# Fitting a nanobody to a putative pre-16S rRNA nuclease

A surface that mixes oily and charged side chains poses a double problem: a binder must cover the nonpolar parts without stripping water from charges that it leaves unpaired. This site on a putative pre-16S rRNA nuclease from Myxococcota was such a surface, with a loop, a strand and neighbouring helices presenting aromatic, aliphatic and charged groups.

Target sequence: MRRLGIDHGERRVGLALSDETGTFAHPFETWDRKDPKQLVARIAELVEREEVGEIVVGLPLHLDGREGASARRARKLAEALRERTGRPVILWDERLSSLAAERALREGGVKAKDQKGLVDRVAAALLLSSYLDSRQEP

Starting nanobody (VHH) sequence: QVQLQESGGGLVQPGGSLRLSCIASGRTSSLFTIGWFRQVPGKERTFVSGINAVLGELYYVNSVKGRFTISRDRAKNTVYLQMNSLKPEDTAVYYCAARTAINGRAYWGQGTQVTVSS

Predicted structure:
């Protein structure tokens, strides 16, 4: 089953797709954020074109688990995508992977000047990779 | 843009070991994920193990955890799969695969046969 990962930021939307085996997550695209209707319509077109069976949307909670404006926007996006696409939409907590992401970026030596424009796609792939790993059950 | 060359397959007895190698060439600085898949004739290709180049995290399918170890030598642009305690159900064609961060595409080697038989 192919899955779509979405990192819904304030200015940009990061996207990642898995292959049909559901084994590798890869960065797909980073979109400039538009109004919610245009974003939902564009994602729905992608879902149909890529035969996506499930959508994973990042839930950017505060570290204490409280929801802020970003988390509420992610929930609204997920509701709209469920209605528009008819696909299962999973809100996935990013708190568990955020510290691992910061550590990997520091250790990997990615320069700050090169992170802009790629970070959202990488974050979406990290989100999706984390979600896919959690689906490995004994 | 990325070429993968596999080696190290062969015939081995149950309980034995093999080390697969995958040499990456081309635009290797853009690699995001690299790893191994395997395919049994008549079945779909399945994941074995992978490395996320940004995170440094390693991924294994459950059936190989504790027996297989993936590693990367960045200086040689080579990824290894050390396969220990091999079982007959590990018999397959093993493919090296990689993804780049930019276009989201996977690249595949031609495959190497691993046969575990007494």
């Amino acid at each position: 089953m192919r899955r779509l990962g979405i990192d819904h930021g304030e200015r940009r939307v990061g996207l990642a797709l898995s292959d049909e085996t559901g084994t590798f997550a890869h960065p797909f695209e980073t979109w400039d954020r538009k109004d919610p209707k245009q974003l939902v319509a564009r994602i729905a077109e992608l879902v149909e074109r890529e035969e996506v069976g499930e959508i994973v949307v990042g839930l950017p909670l505060h570290l204490d688990g409280r929801e802020g404006a970003s988390a509420r926007r992610a929930r609204k996006l997920a509701e709209a995508l469920r209605e528009r696409t008819g696909r299962p939409v999973i809100l996935w907590d990013e708190r568990l992977s955020s510290l691992a992401a910061e550590r990997a970026l520091r250790e990997g030596g990615v320069k700050a000047k090169d992170q802009k424009g790629l970070v959202d796609r990488v974050a979406a792939a990290l989100l999706l990779s984390s979600y896919l790993d959690s689906r490995q059950e004994p | 843009q990325v070429q993968l060359q596999e080696s190290g397959g062969g015939l081995v007895q149950p309980g034995g070991s093999l080390r697969l190698s995958c040499i990456a060439s081309g635009r290797t600085s853009s690699l995001f994920t690299i790893g191994w898949f395997r395919q049994v004739p008549g079945k779909e290709r399945t994941f074995v193990s992978g490395i996320n180049a940004v995170l440094g995290e390693l991924y294994y399918v459950n059936s190989v955890k504790g027996r297989f170890t993936i590693s990367r030598d960045r200086a040689k642009n080579t990824v290894y799969l050390q396969m220990n305690s091999l079982k007959p159900e590990d018999t397959a064609v093993y493919y090296c695969a990689a993804r780049t961060a930019i276009n989201g595409r996977a690249y595949w080697g031609q495959g190497t046969q691993v046969t575990v038989s007494s």

All structures and binding effects described here were inferred by computation, and none was measured. Numbering runs sequentially along each chain rather than following an antibody scheme.

In the starting model, the binder's Thr33, Phe37 and Phe47 gathered around target Phe24, and binder Phe32 rested on target Ala125. Binder Arg99 hydrogen-bonded to target His26, while binder Glu57 lay near target Asp133. Each trial was made from the best design so far and compared with it.

## Trial 1: p.Thr100Val

The CDR3 mutation p.Thr100Val was predicted to make little difference and was not kept. Binder Thr100 had no stable target contact, so its hydroxyl may have contributed little, although the valine variant could not be placed reliably.

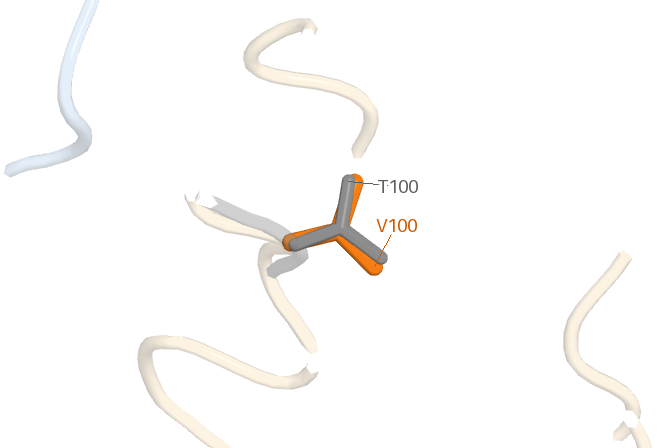
The p.Thr100Val variant laid onto the earlier pose, with the old side chain gray and the new one orange; target residues, blue in close-ups, are too distant to be drawn. In every panel, a dashed line is a polar contact in that particular model; some don't hold up in repeat predictions, and the text doesn't count them.

## Trial 2: p.Glu57Arg and p.Arg99Lys

Together, p.Glu57Arg in CDR2 and p.Arg99Lys in CDR3 had a positive predicted effect, and both were carried forward. Where Glu57 had brought a negative charge close to target Asp133, Arg57 formed a salt bridge. Lys99 preserved the packing and hydrogen bond with target His26 but gave up target Ala25. The binder also shifted, bringing its Val54 against target Ala104. Turning repulsion into attraction was a plausible cause, though this trial could not separate the mutations.

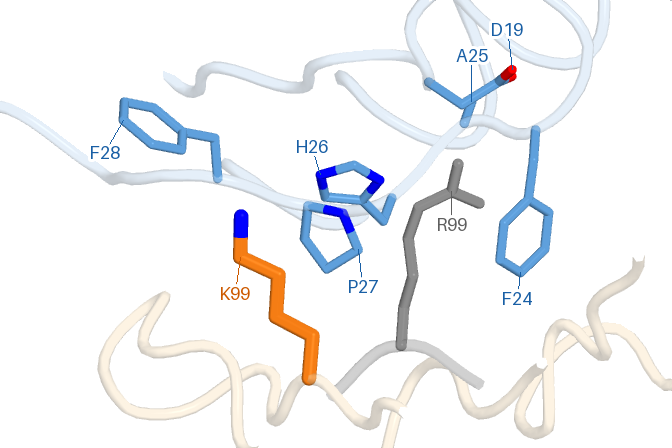
The p.Arg99Lys mutation beside target Asp19 and Phe24 through Phe28.

## Trial 3: p.Arg57Asn

The predicted effect of p.Arg57Asn was negative. Arginine had paired with target Asp133, whereas the variant had no dependable placement. Asparagine can donate hydrogen bonds, but its short, neutral side chain probably could not replace a salt bridge.

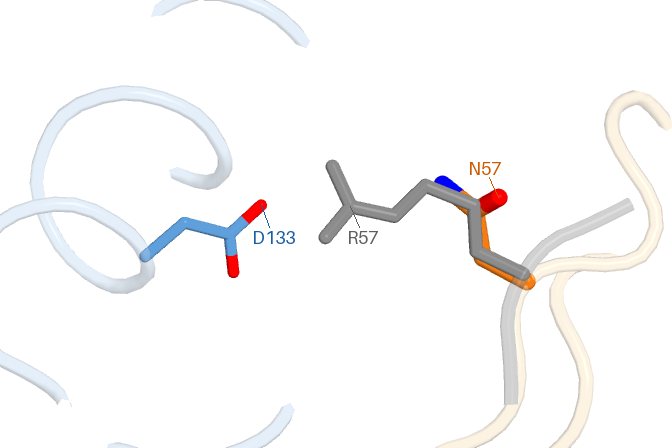
The p.Arg57Asn variant overlaid on the earlier pose, with target Asp133.

## Trial 4: p.Arg57Val and p.Tyr59His

Combining p.Arg57Val with p.Tyr59His in CDR2 was expected to hurt. Valine removed the charge facing target Asp133, and histidine put a smaller ring where Tyr59 had leaned on target Thr23 and Phe24. Either change could have mattered, and the new contacts were uncertain.

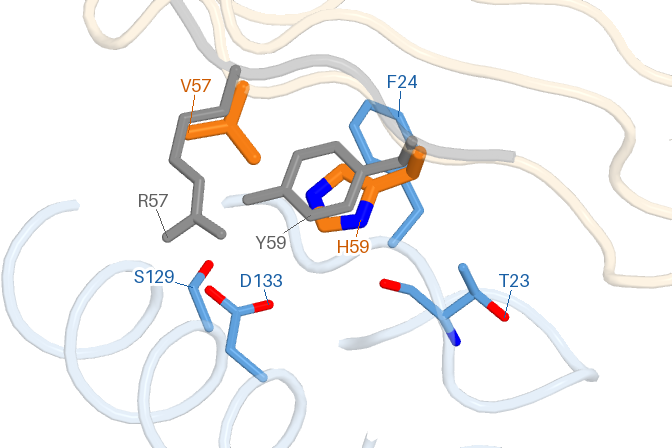
Mutations p.Arg57Val and p.Tyr59His on the earlier pose, with target Thr23, Phe24, Ser129 and Asp133.

## Trial 5: p.Thr33Trp

In CDR1, p.Thr33Trp had a negative predicted effect. The compact threonine had sat against target Phe24. A bulky indole may have been hard to accommodate there, but no convincing pose emerged to show a clash.

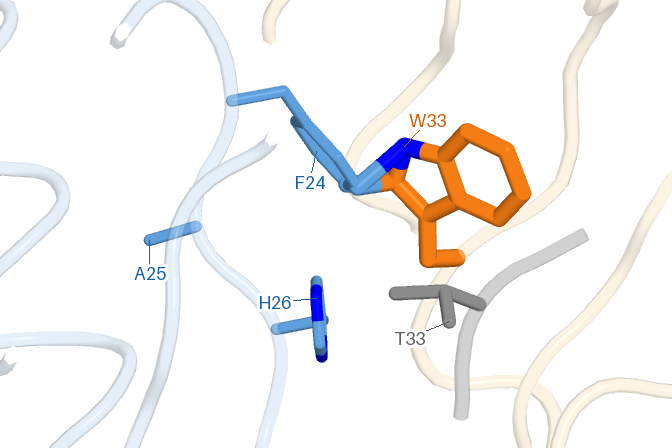
The p.Thr33Trp mutation with target Phe24, Ala25 and His26.

## Trial 6: p.Phe32Val

The CDR1 mutation p.Phe32Val was expected to help, and it joined the best design so far. Phenylalanine had touched target Pro27, Val122 and Ala125, of which valine retained only Pro27. Meanwhile, binder Lys99 gained packing against target Pro27 and a hydrogen bond to its backbone. The smaller side chain may have let the binder settle better along the strand, so that a local loss was repaid elsewhere.

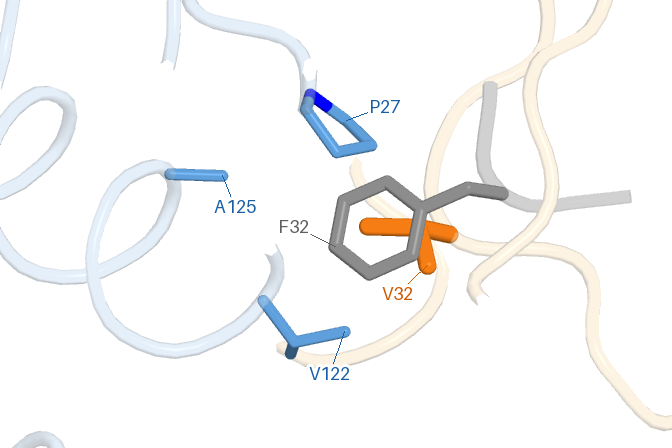
The p.Phe32Val mutation with target Pro27, Val122 and Ala125.

## Trial 7: p.Ser30Lys

For p.Ser30Lys in CDR1, the predicted effect was strongly negative. Binder Ser30 had no persistent target partner, and the lysine variant could not be positioned with confidence. The contacts did not explain this result.

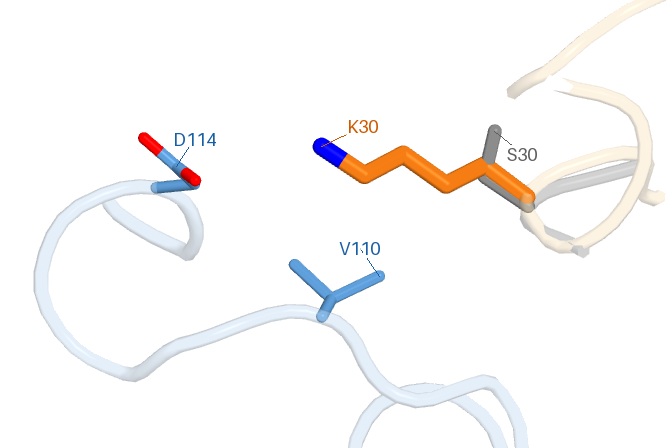
The p.Ser30Lys variant laid onto the earlier pose, with target Val110 and Asp114.

## Trial 8: p.Ser29Ala

With p.Ser29Ala in CDR1, the predicted effect was roughly neutral, and serine stayed. Its hydroxyl had hydrogen-bonded to the backbone of target Gly108, which alanine only grazed. That bond was apparently worth little, perhaps because water could satisfy the same groups.

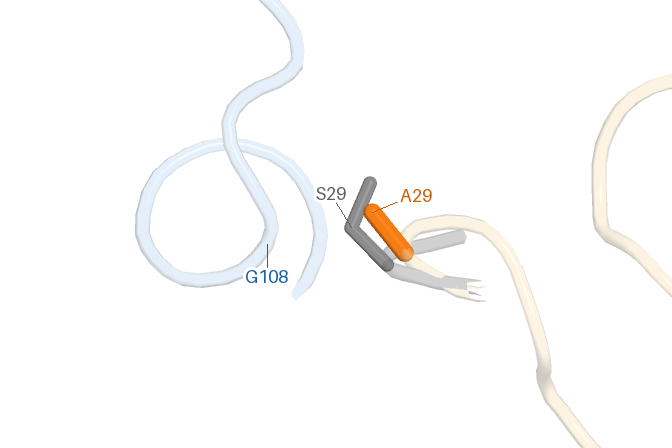
The p.Ser29Ala mutation beside target Gly108.

## Trial 9: p.Thr33Ser and p.Thr100Glu

The pair p.Thr33Ser and p.Thr100Glu was expected to hurt considerably. Binder Thr33 had packed against target Phe24 and His26, while binder Thr100 just brushed target Pro27. The variant's placement was unresolved. Losing threonine's methyl group could have loosened the packing, or glutamate could have introduced an unpaired charge, but neither mutation was tested alone.

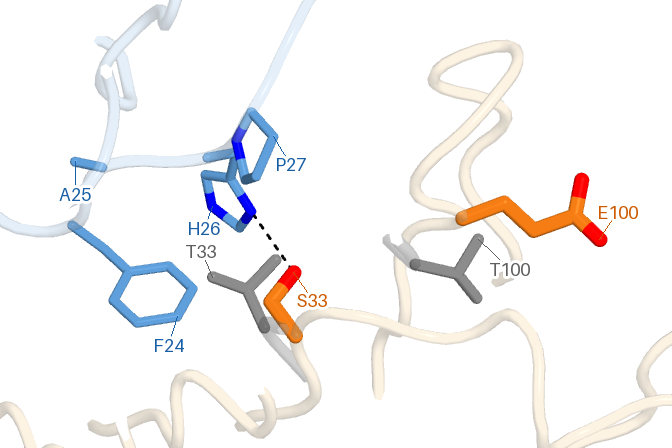
Mutations p.Thr33Ser and p.Thr100Glu with target Phe24 through Pro27.

## Trial 10: p.Leu55Ile and p.Ala101Ile

Introducing p.Leu55Ile in CDR2 with p.Ala101Ile in CDR3 gave a large negative predicted effect. Leu55 had rested on target Leu126, and the backbone of Ala101 had hydrogen-bonded to target Arg121. Isoleucine branches close to the backbone and might have disturbed either arrangement, though no trustworthy pose was available to tell.

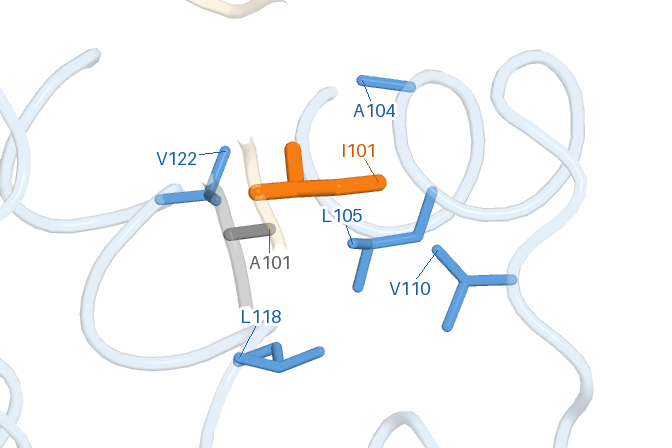
The p.Ala101Ile mutation with target Ala104, Leu105, Val110, Leu118 and Val122.

## Trial 11: p.Val32Ala

The mutation p.Val32Ala was expected to hurt badly. Valine had supplied a nonpolar surface for the ring of target Pro27. Alanine's lone methyl group may have been too short to do so, although its contacts could not be established.

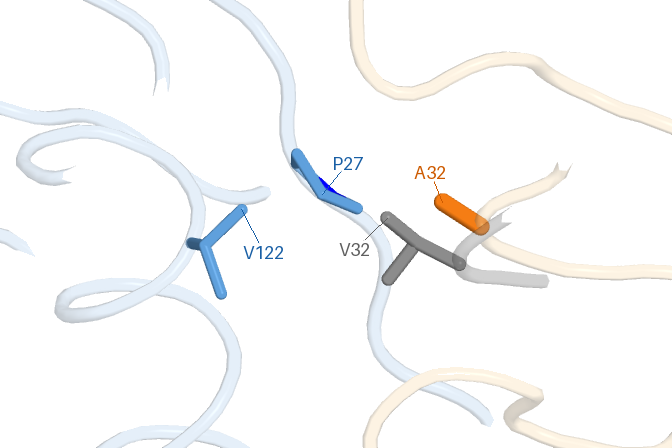
The p.Val32Ala mutation with target Pro27 and Val122.

## Trial 12: p.Thr33Arg

The predicted effect of p.Thr33Arg was sharply negative. A long, charged side chain replaced the threonine lying against target Phe24 and His26, and the complex lost its well-defined arrangement. Taken with the tryptophan result, this suggested limited room at binder position 33.

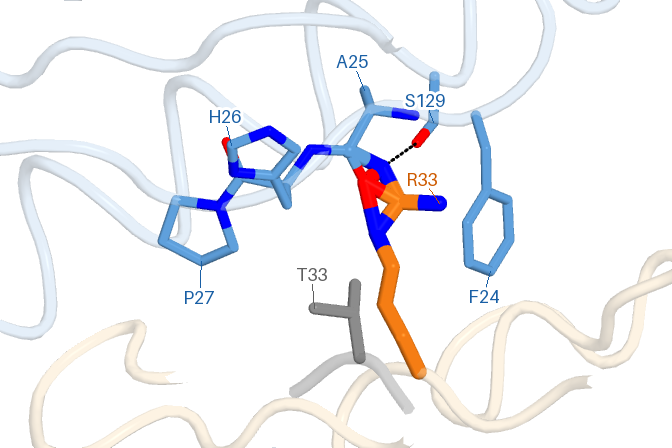
The p.Thr33Arg mutation with target Phe24 through Pro27 and Ser129.

## Trial 13: p.Val32Leu

For p.Val32Leu, the prediction was strongly negative. Valine's contact with target Pro27 gave way to an uncertain pose. Size alone could not account for this, since the larger phenylalanine had been accommodated earlier. Valine's particular branched shape may have mattered.

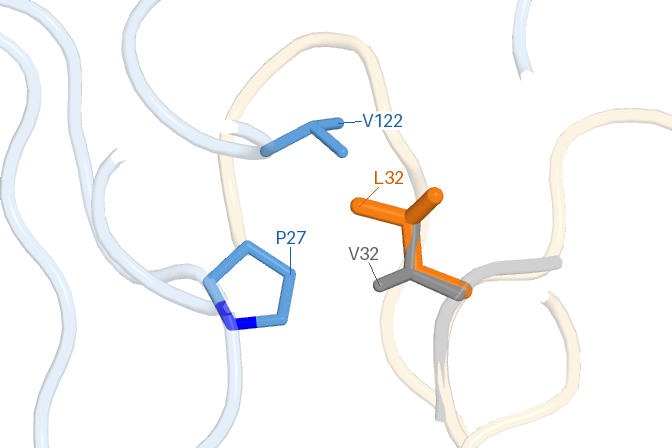
The p.Val32Leu variant overlaid on the earlier pose, with target Pro27 and Val122.

## Trial 14: p.Arg57Glu

Restoring the starting residue through p.Arg57Glu was expected to hurt greatly. An acid replaced the salt-bridge partner of target Asp133, and no reliable pose remained. Because binder Lys99 was retained, this trial isolated position 57. Neutral asparagine had been unfavourable and glutamate was more so, consistent with a preference for positive charge.

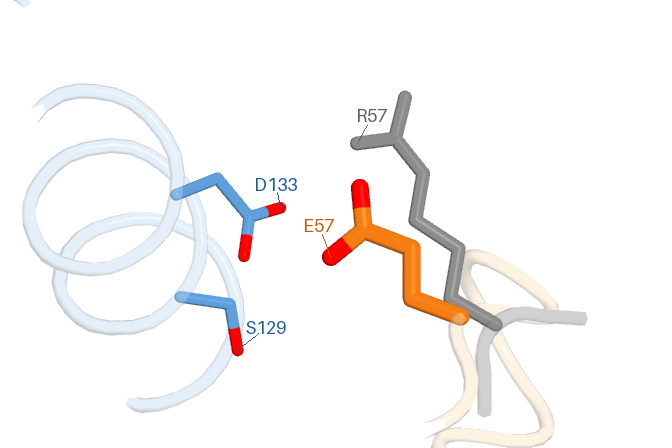
The p.Arg57Glu variant on the earlier pose, with target Ser129 and Asp133.

## Trial 15: p.Gly104Ala

In CDR3, p.Gly104Ala had a positive predicted effect and was carried forward. Glycine had only skimmed target Phe28 and Arg121, whereas the binder's new Ala104 packed against target Glu29. Even a charged residue offers nonpolar carbons for a methyl group to rest on. Alanine may also have steadied the loop by limiting its backbone freedom.

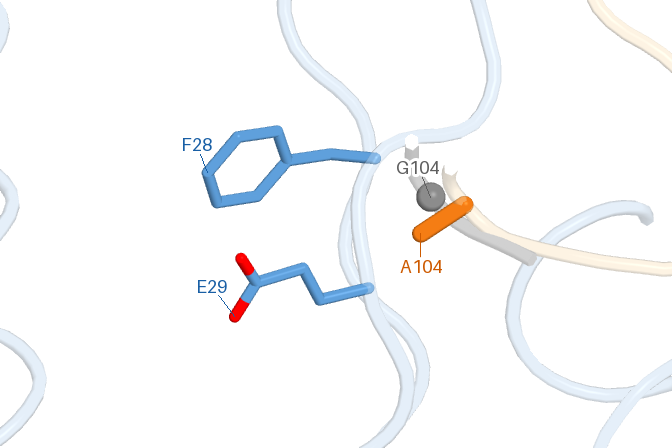
The p.Gly104Ala mutation with target Phe28 and Glu29.

## Trial 16: p.Tyr59Ala

Shortening a CDR2 side chain with p.Tyr59Ala was expected to hurt. Tyrosine had packed against target Thr23, Phe24 and Asp133 and hydrogen-bonded to that aspartate, while alanine reached only Phe24. Binder Arg57 gained packing on target Asp133, but binder Ala101 lost its bond to target Arg121, and binder Ala104 left target Glu29. The tyrosine thus seemed to help orient the binder beyond its own neighbourhood.

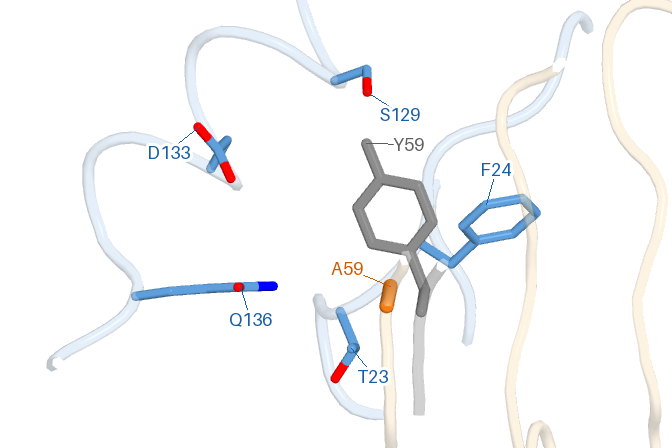
The p.Tyr59Ala mutation with target Thr23, Phe24, Ser129, Asp133 and Gln136.

## Trial 17: p.Leu55Tyr and p.Ala104Tyr

The joint predicted effect of p.Leu55Tyr and p.Ala104Tyr was negative. Binder Tyr55 kept the contact with target Leu126 and added target Ala100, while binder Tyr104 kept target Glu29 and added target Arg121. These gains did not explain the outcome, although fitting either large ring may have carried a cost in strain or lost hydration.

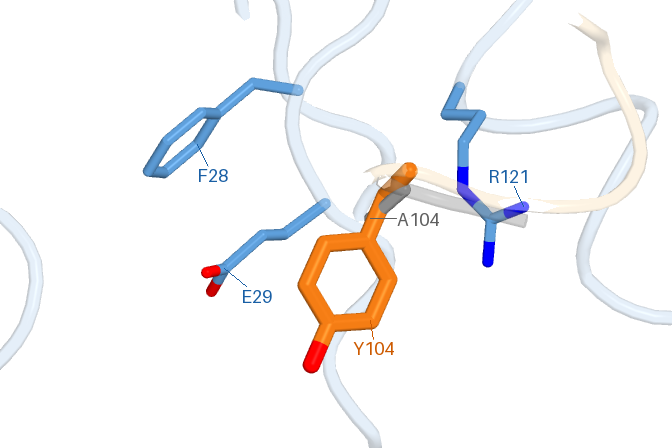
The p.Ala104Tyr mutation with target Phe28, Glu29 and Arg121.

## The design with p.Phe32Val, p.Glu57Arg, p.Arg99Lys and p.Gly104Ala

The best design overall came from trial 15. Relative to the start, its four mutations had a large positive predicted effect, although confidence in the modelled interface was only moderate.

Final sequence: QVQLQESGGGLVQPGGSLRLSCIASGRTSSLVTIGWFRQVPGKERTFVSGINAVLGRLYYVNSVKGRFTISRDRAKNTVYLQMNSLKPEDTAVYYCAAKTAINARAYWGQGTQVTVSS

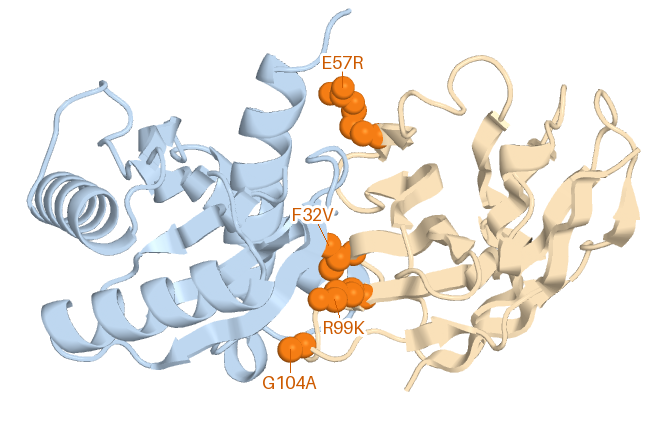
The whole final complex, with the target pale blue, the binder pale orange and side chains that differ from the start as orange spheres.

## What this target wants from a binder

The predictions favoured a positive charge at binder position 57, with arginine facing target Asp133, and a tyrosine at 59 spanning that aspartate and the target's Thr23 and Phe24. Along the target's strand, they favoured compact side chains: binder Val32 against Pro27, Thr33 against His26 and the adjoining Phe24, and Ala104 against Glu29. Binder Lys99 added hydrogen bonds there, though its own benefit was never isolated.

The modelled interface also drew on the binder's framework Thr46 and Phe47 at the target's loop, and on its nonpolar Val54, Leu55 and Ala101 at the helices.

The predictions disfavoured neutral or acidic replacements at binder position 57, bulky residues at 33, alanine or leucine at 32, lysine at 30 and removal of the ring at 59. Paired isoleucines at 55 and 101, or tyrosines at 55 and 104, also fared poorly. Overall, they favoured matched charge and closely fitting shape over simply touching more of the target.